Designing a minibinder against a Planctomycetales head decoration protein

The target, a head decoration protein from a Planctomycetales bacterium, has this sequence: MTNISQTAANVALGASTTPTKIVQVGEAVTQGMPLYFATDGKWYQCDANDGVEKALVGAIALSPAATDGYALVALPATSPGRSLVNLGATLAKGEVYAISATKGAIAPIGDLSSTQFISVLGIATTTALLDFQVSISNTDKA

The starting binder, 87 residues long, has this sequence: DDEDDEEIEEIFEKIQEILKETLPDLAELLENFKEAAKEYDISFKGVIKNIRKVLKAFLKGVENDEQRFVLRAVIKILEDFEEDDDD

A model of the two together, with the target as the first chain:
Amino acid sequence: MTNISQTAANVALGASTTPTKIVQVGEAVTQGMPLYFATDGKWYQCDANDGVEKALVGAIALSPAATDGYALVALPATSPGRSLVNLGATLAKGEVYAISATKGAIAPIGDLSSTQFISVLGIATTTALLDFQVSISNTDKA
Amino acid sequence: DDEDDEEIEEIFEKIQEILKETLPDLAELLENFKEAAKEYDISFKGVIKNIRKVLKAFLKGVENDEQRFVLRAVIKILEDFEEDDDD
């Protein structure tokens, strides 16, 4: 599994239409990390191999934050092209990216090893921008 | 050219028919990837290859037999399209 190499300082909004929100984090985050919303009302770093809750990506950090602090995050869109995010990495145009089994990391879908869940993050529209749209393969919450 | 676009639309329509009742969120995702490819001038051949990667990855993670069956069916459709699209 080869996680993308992100430069946090380069993470940014990719479009004026990208929905954003200020949220409280339950652990320290850096720009570009995928985050999930936990039952305690706080956001945490995703992990595709540590239970379904951590695979349910709901945001990408656009700012850093310390534990219990507040971060600006980008939100996924329901329409293509509405939520664009510069992930601070060089992407392959047309490649699909997903939540990694490494906590807080992102990988190309074809580089994922066996993870408990496949949590799609989006498709690269340029070598810098991700079209942030989410889907998860396994929802066995039984 | 334009006939290739119509063929691609037909393939995605078939994919939607197969997926929409069993894996509706995935169906929506794949439709959105097609539209992103149009908007950002991404090669449809490349998008289809990457969609196959997504479907194969989902197939590894999905335990439900019906979901696995529809995933295999869509993968087969895309594989057949890629073999025929050598023009």

The site is mostly strands and loops, with a nonpolar stretch formed by the target's Val96, Ile109, Ile118, Val120 and Ile123 and polar residues such as its Lys93, Glu95, Gln133 and Asp140. The binder meets it with its second and third helices and neighboring loops. All structures and binding outcomes here are computed, and none is measured. Each design makes replacements in the running best, initially the starting binder, and is compared with it.

What happens with Asp41Phe and Ile42Val, in the loop after the binder's second helix? Predicted affinity decreases. Originally Asp41 only grazes the target's Lys93, while Ile42 rests against its Lys93 and Gly94. The altered binder cannot be placed reliably, so there are no new contacts to explain the loss. Shortening residue 42 may remove useful packing, but either replacement could be responsible.

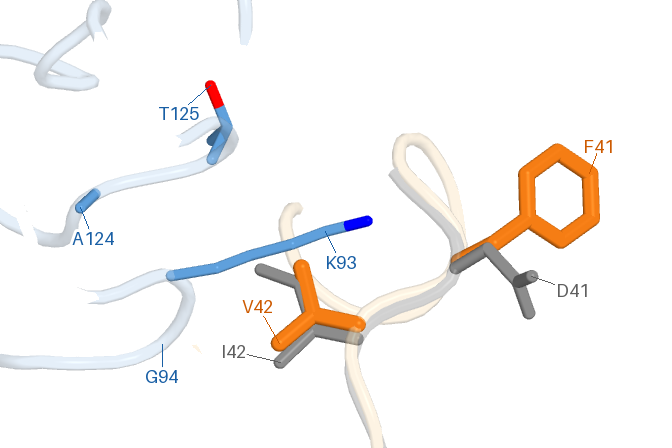
Ile42Val and Asp41Phe near the target's Lys93 and Gly94, with old side chains gray, new ones orange and target residues blue. Only one of the repeated predictions is pictured each time, with dashes for its possible hydrogen bonds; only those that persist from model to model count as bonds in the text.

How do Asn32Gln in the second helix and Phe58Met in the third fare? Together they are predicted to be harmless, and the running best stays. Gln32 still touches the target's Gln133 but loses the hydrogen bond to it and the contact with its Pro80. Met58 keeps the target's Ile118 and Ser137 but lets go of Val120, Ser135 and Ile136. Meanwhile the binder's Glu39 forms a salt bridge with the target's Arg82 and its Tyr40 leans on that arginine, perhaps offsetting the losses.

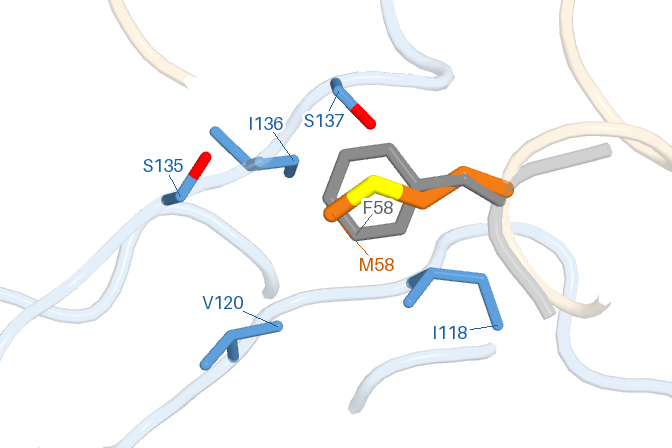
Phe58Met beside the target's Ile118, Val120 and Ser135 to Ser137.

What comes of Phe33His with Phe58Leu, one in each contacting helix? They are predicted to weaken binding greatly. Phe33 normally covers the target's Val96, Gly122 and Ile123, and Phe58 its Ile118, Val120 and Ser135 to Ser137. No dependable complex emerges afterward. A polar histidine probably suits the first patch poorly, and leucine may cover too little of the second.

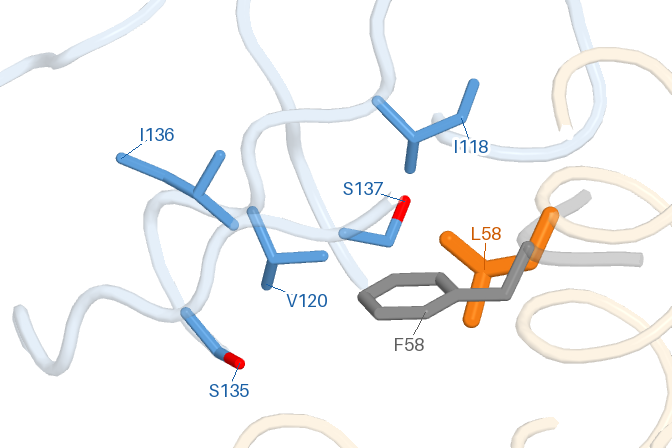
Phe58Leu with the target's Ile118, Val120 and Ser135 to Ser137.

What if two helical alanines grow, through Ala36Tyr and Ala57Gln? The calculation disfavors the pair. Ala36 lies just within reach of the target's Pro80, Ile123 and Asp131, and Ala57 sits against its Ile109 and Ile118. The new binding position is uncertain. Tyrosine may lack room, or glutamine's amide may be ill suited to the isoleucines.

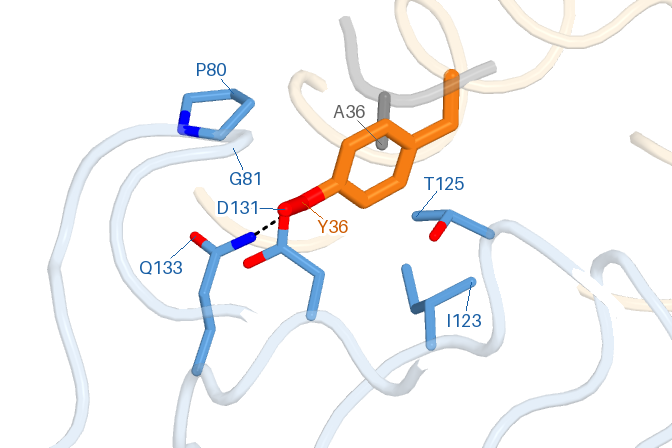
Ala36Tyr near the target's Pro80, Ile123 and Asp131.

How does Ala57Phe do alone? It is inferior by the score. The ring keeps the target's Ile118 but trades Ile109 for Leu112, Ser113 and Ser114, while the binder's neighboring Phe58 loses the target's Val120 and Ser135. A rigid ring this large seems to disturb the packing next door.

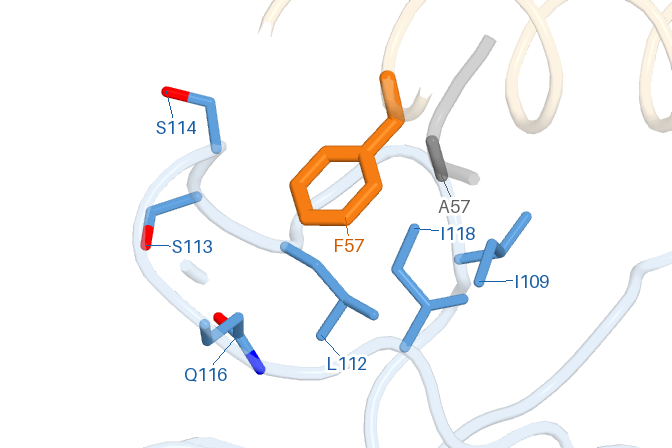
Ala57Phe among the target's Ile109, Leu112, Ser113, Ser114 and Ile118.

What is the effect of Phe58Tyr and Gly61His in the third helix? Predicted affinity is about unchanged, and neither is kept. Tyr58 loses the target's Val120 but hydrogen-bonds to its Ser135 and the backbone of Ser135 and Ile136. His61 gives up glycine's backbone hydrogen bond to the target's Asn138, bonding instead to the Thr115 backbone and lying along Gln116 to Ile118. Gains and losses may cancel, since polar groups must shed water to form new bonds.

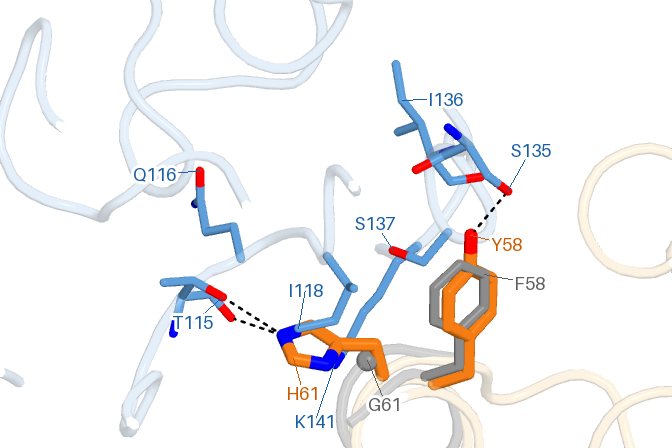
Phe58Tyr and Gly61His with the target's Thr115, Gln116, Ile118 and Ser135 to Ser137.

Where does pairing Tyr40Arg with Phe58Leu lead? Predicted affinity decreases sharply, and the model finds no settled arrangement. Tyr40, in the second helix, ordinarily contacts the target's Gly81 and Thr125 and makes a backbone hydrogen bond with its Lys93. Arginine removes the ring and brings positive charge near that lysine. Phe58Leu again shrinks the side chain over the target's Ile118 and Val120, so the blame cannot be assigned.

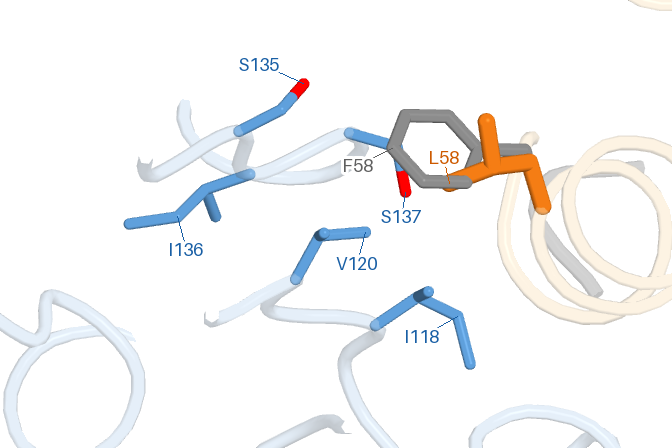
Phe58Leu against the target's Ile118, Val120 and Ile136.

What do Leu29Met in the second helix and Ile42His in the following loop do? They are strongly disfavored by the calculation. Leu29 nestles against the target's Val120, Gln133 and Ser135, and Ile42 against its Lys93 and Gly94, but the variant has no trustworthy placement. Flexible methionine and polar histidine may each be poor substitutes for a branched hydrocarbon.

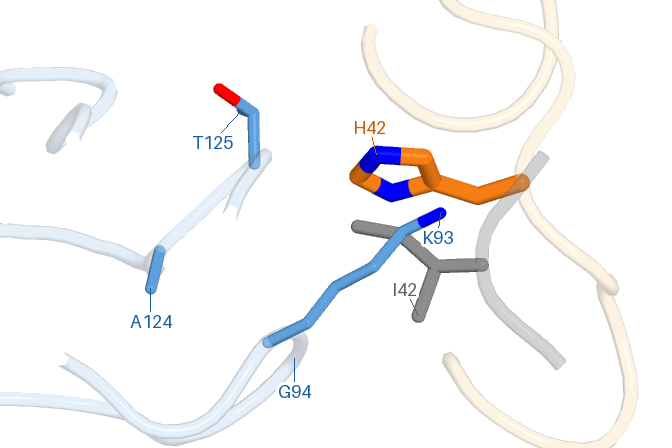
Ile42His beside the target's Lys93, Gly94, Ala124 and Thr125.

And Leu29Ile with Phe33Asn, a helical turn apart? This design is far inferior by the score, with its contacts unresolved. Isoleucine branches closer to the backbone than leucine, which could spoil the fit at the target's Val120. Asparagine would put a small polar group where a ring covered the target's Val96 and Ile123.

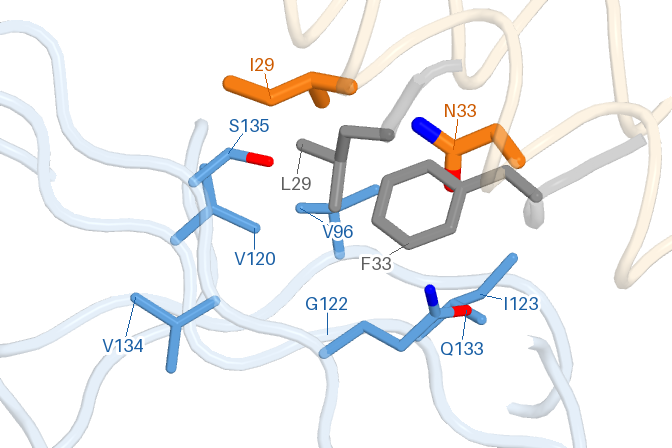
Leu29Ile and Phe33Asn facing the target's Val96, Val120, Ile123 and Gln133.

How does the second helix take Asn32Leu and Tyr40Gln? They are predicted to be very harmful, leaving no credible complex. Leucine cannot make Asn32's side-chain hydrogen bond to the target's Gln133, and glutamine lacks the broad ring Tyr40 offers its Thr125. Either loss might matter.

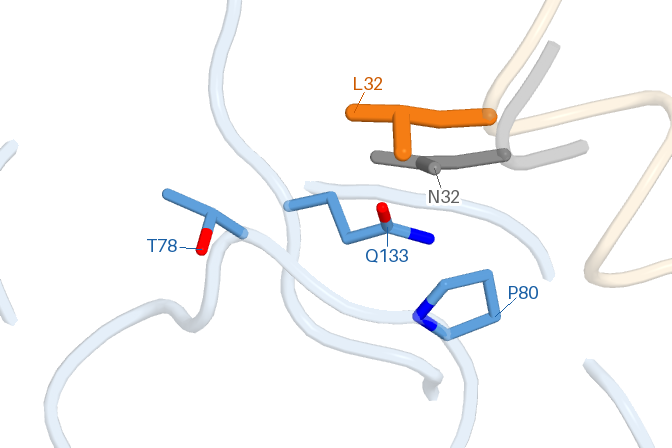
Asn32Leu near the target's Thr78, Pro80 and Gln133.

What follows from Lys53Ile in the third helix and Asn64Arg in the loop beyond? Predicted affinity increases, and this becomes the running best. Ile53 gives up lysine's salt bridge with the target's Glu95 but stays against its Ile109, a natural partner for a nonpolar side chain. The binder's Asn50 also loses touch with that glutamate. Arg64 skims the target's Ala142, where asparagine had no lasting contact. Elsewhere the binder's Leu23, Pro24 and Asp25 engage the target's Asp140 and Lys141, so the gain may reflect a broader adjustment.

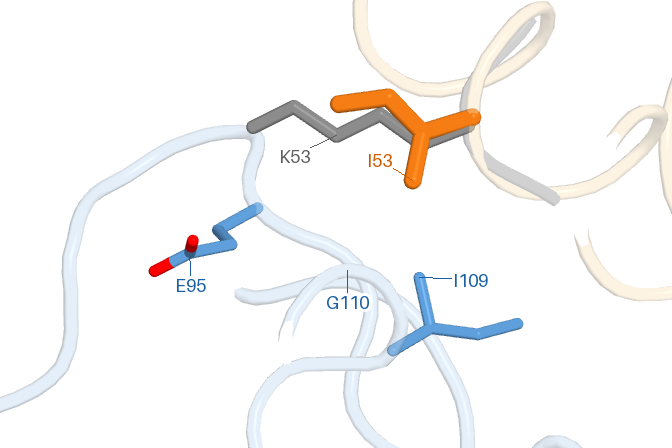
Lys53Ile with the target's Glu95, Ile109 and Gly110.

On this background, what about Asn32Val with Tyr40Gln? The pair is predicted to weaken binding severely, and its position on the target is undetermined. Asn32 here hydrogen-bonds to the target's Gln133 and Thr78 backbone, which valine's side chain cannot do. However, Tyr40Gln again removes the ring from the target's Thr125 and could explain both this result and the one with Leu32.

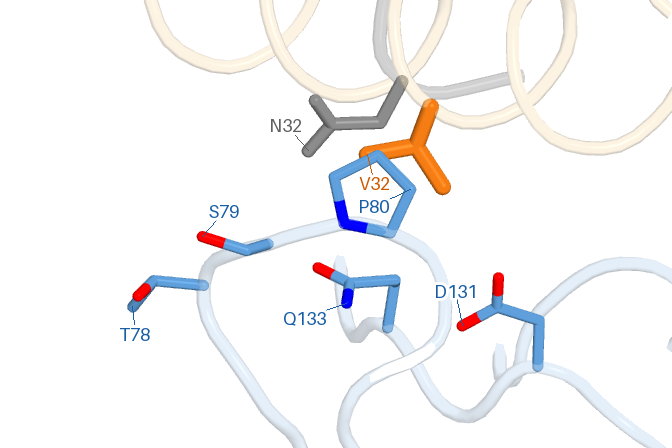
Asn32Val near the target's Thr78, Pro80, Asp131 and Gln133.

What does Leu29Ala do by itself? Predicted affinity decreases steeply, and the binder no longer docks convincingly. A methyl group probably cannot fill the space leucine occupies against the target's Val120, Gln133 and Ser135. With no accompanying replacement, this loss traces to position 29.

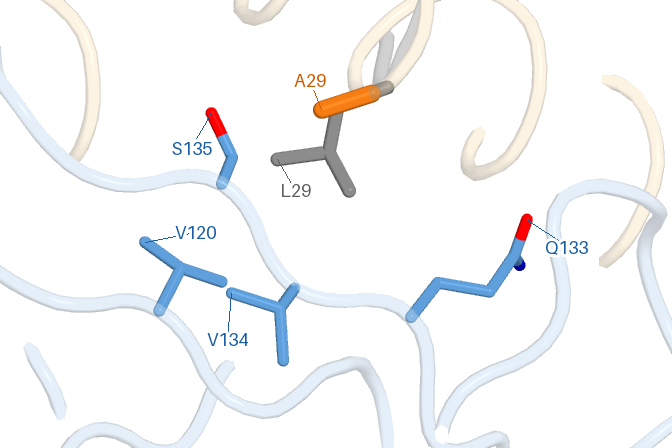
Leu29Ala opposite the target's Val120, Gln133, Val134 and Ser135.

How do Pro24Val and Glu28Ala, early in the second helix, turn out? The calculation disfavors them heavily and yields no reliable binding geometry. Pro24 rests on the target's Lys141, and Glu28 merely brushes its Thr78. Such modest contacts hardly explain the drop, though proline may help shape the start of the helix.

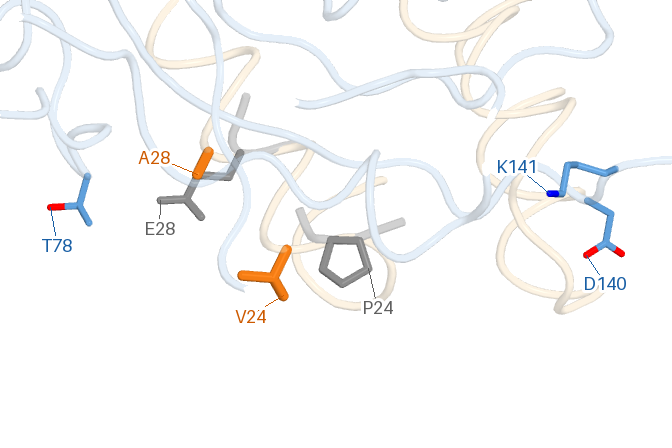
Pro24Val and Glu28Ala with the target's Thr78, Asp140 and Lys141.

What results from Ser43Asp, between the contacting helices, and Asn50Gln, in the third? The design is far superior by the score and becomes the running best. Asn50 hydrogen-bonds to the backbone of the target's Gly94, whereas the longer Gln50 bonds to the Val96 backbone and lies against Glu95 and Val96. That reach is a plausible cause. Residue 43 has no persistent target contact in either form, but an indirect contribution remains possible.

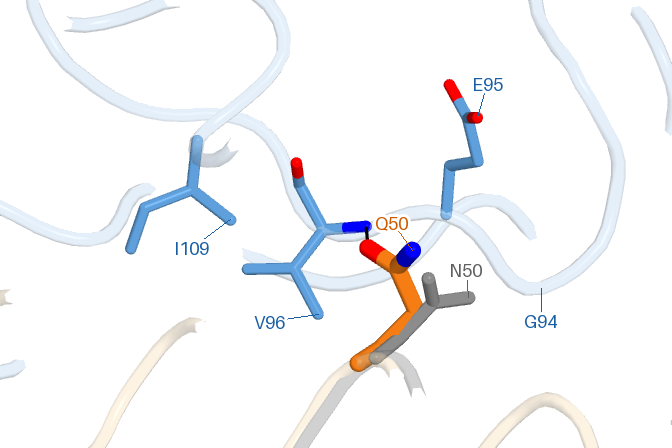
Asn50Gln beside the target's Gly94, Glu95, Val96 and Ile109.

What happens with Asp25Gln in the second helix and Glu63Lys after the third? They are predicted to be harmful. Despite their like charges, Asp25 sits against the target's Asp140 and makes a backbone hydrogen bond with it. Gln25 loses both contacts and only grazes the target's Ser135, while the binder's Pro24 leaves the target's Lys141. Lys63, like the glutamate, just skims the target's Asn138, adding a faint touch on Lys141. The lost contacts apparently outweigh any relief of repulsion.

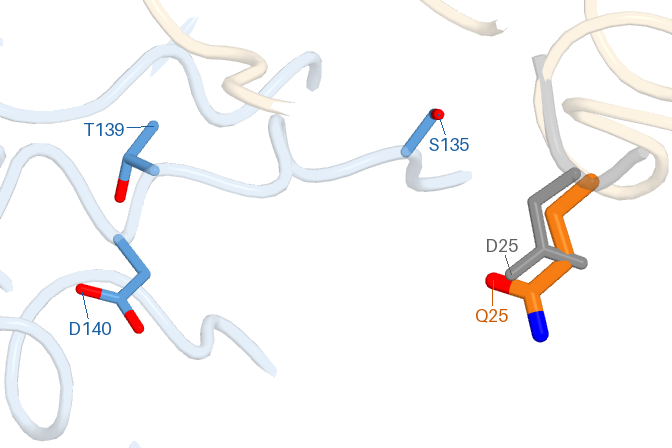
Asp25Gln near the target's Ser135, Thr139 and Asp140.

How does the binder respond to Leu29Phe and Gln50Pro? Predicted affinity decreases drastically, with no well-defined complex. Phenylalanine may crowd leucine's place at the target's Val120 and Gln133. Proline removes the amide that reaches the target's Val96 backbone and may also distort the third helix.

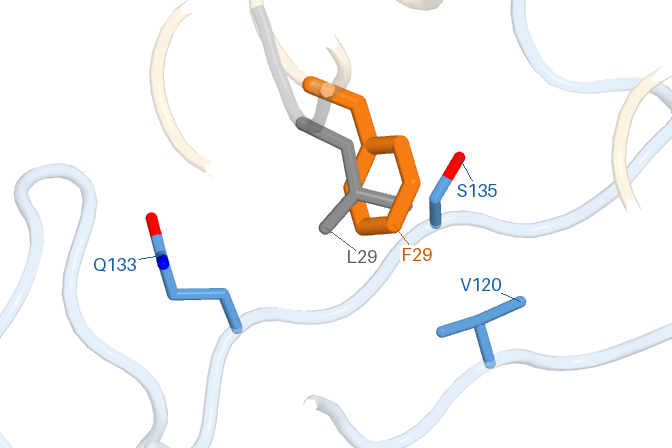
Leu29Phe facing the target's Val120, Gln133 and Ser135.

What does Gly61Lys alone do, at the end of the third helix? It is predicted to strengthen binding and joins the running best. Gly61 lightly touches the target's Ser137 and Asn138. Lys61 lies along its Gln116 and Ile118, hydrogen-bonds to its Thr115 backbone and makes a backbone bond with its Asn138, although the binder's Ala57 slips off the target's Ile109. The long chain seems to fill unused space. Histidine made similar contacts without a net gain, but lacked the Asn138 bond and came with Phe58Tyr on an earlier background.

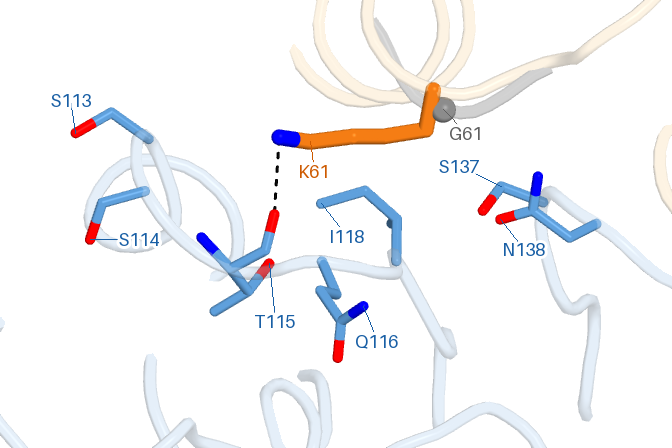
Gly61Lys with the target's Thr115, Gln116, Ile118 and Asn138.

What about Ala57Leu in the third helix with Val62Glu just beyond it? The pair is favored by the calculation and carried forward. Leu57 spans the target's Ile109 and Ile118, where alanine reached only Ile118, and the binder's Phe58 regains the target's Val120. Residue 62 shifts from the target's Ser137 to Asn138, which the binder's Glu63 now also contacts and bonds through the backbone. The binder's Leu26 loses a backbone bond to the target's Ser135. Leucine plausibly fits better than a bulky ring or polar amide, though Glu62 may share the credit.

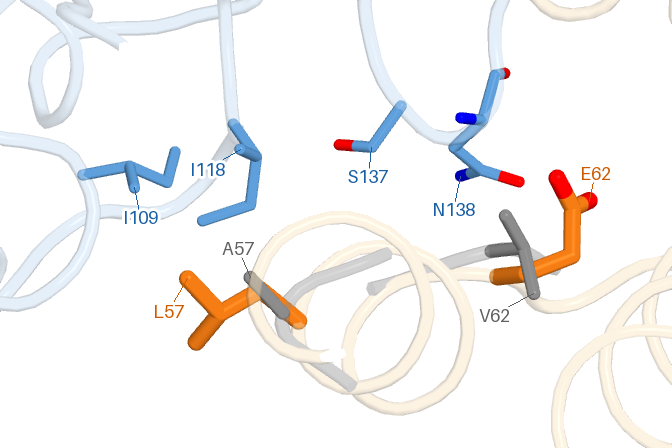
Ala57Leu and Val62Glu with the target's Ile109, Ile118, Ser137 and Asn138.

The best design overall carries Ser43Asp, Asn50Gln, Lys53Ile, Ala57Leu, Gly61Lys, Val62Glu and Asn64Arg. It is far superior to the start by the score, and its interface is modelled with confidence.

Its sequence is: DDEDDEEIEEIFEKIQEILKETLPDLAELLENFKEAAKEYDIDFKGVIKQIRIVLKLFLKKEERDEQRFVLRAVIKILEDFEEDDDD

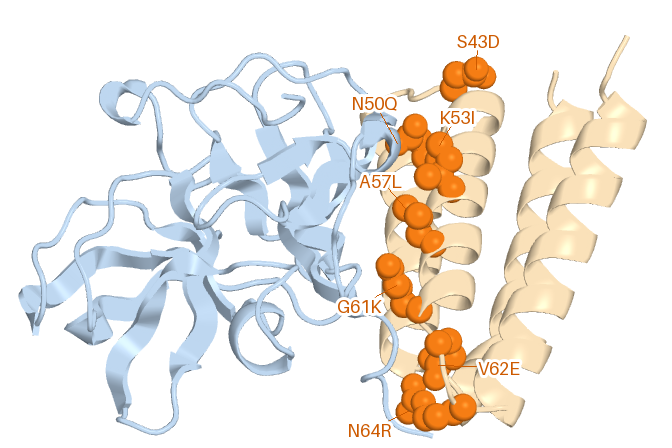
The whole final complex, with the target pale blue, the binder pale orange and side chains that differ from the start as orange spheres.

The predictions favor a nonpolar center for this target. The binder's Leu29 and Phe33 cover the target's Val120, Val96 and Ile123, while its Ile53, Val54, Leu57 and Phe58 cover the target's Ile109, Ile118 and Val120. The evidence is firmest for keeping leucine at 29. Methionine and tyrosine appear tolerable at 58, each seen only in a pair.

Around that center, the predictions favor long side chains that reach the target's backbone: Gln50 to its Val96 and Lys61 to its Thr115. They also support keeping the binder's Asn32 by the target's Gln133, Tyr40 and Ile42 by its Lys93, Pro24 and Asp25 by its Asp140, and Glu62 and Glu63 by its Asn138, although these were changed only in pairs.

The clearest things to avoid are alanine at binder position 29 and phenylalanine at 57. Paired results also warn against polar residues at 33, losing the ring at 40, leucine at 58 and proline at 50. Charge pairing alone is a poor guide here, since a favored design gives up a salt bridge and a disfavored one removes a like-charge contact.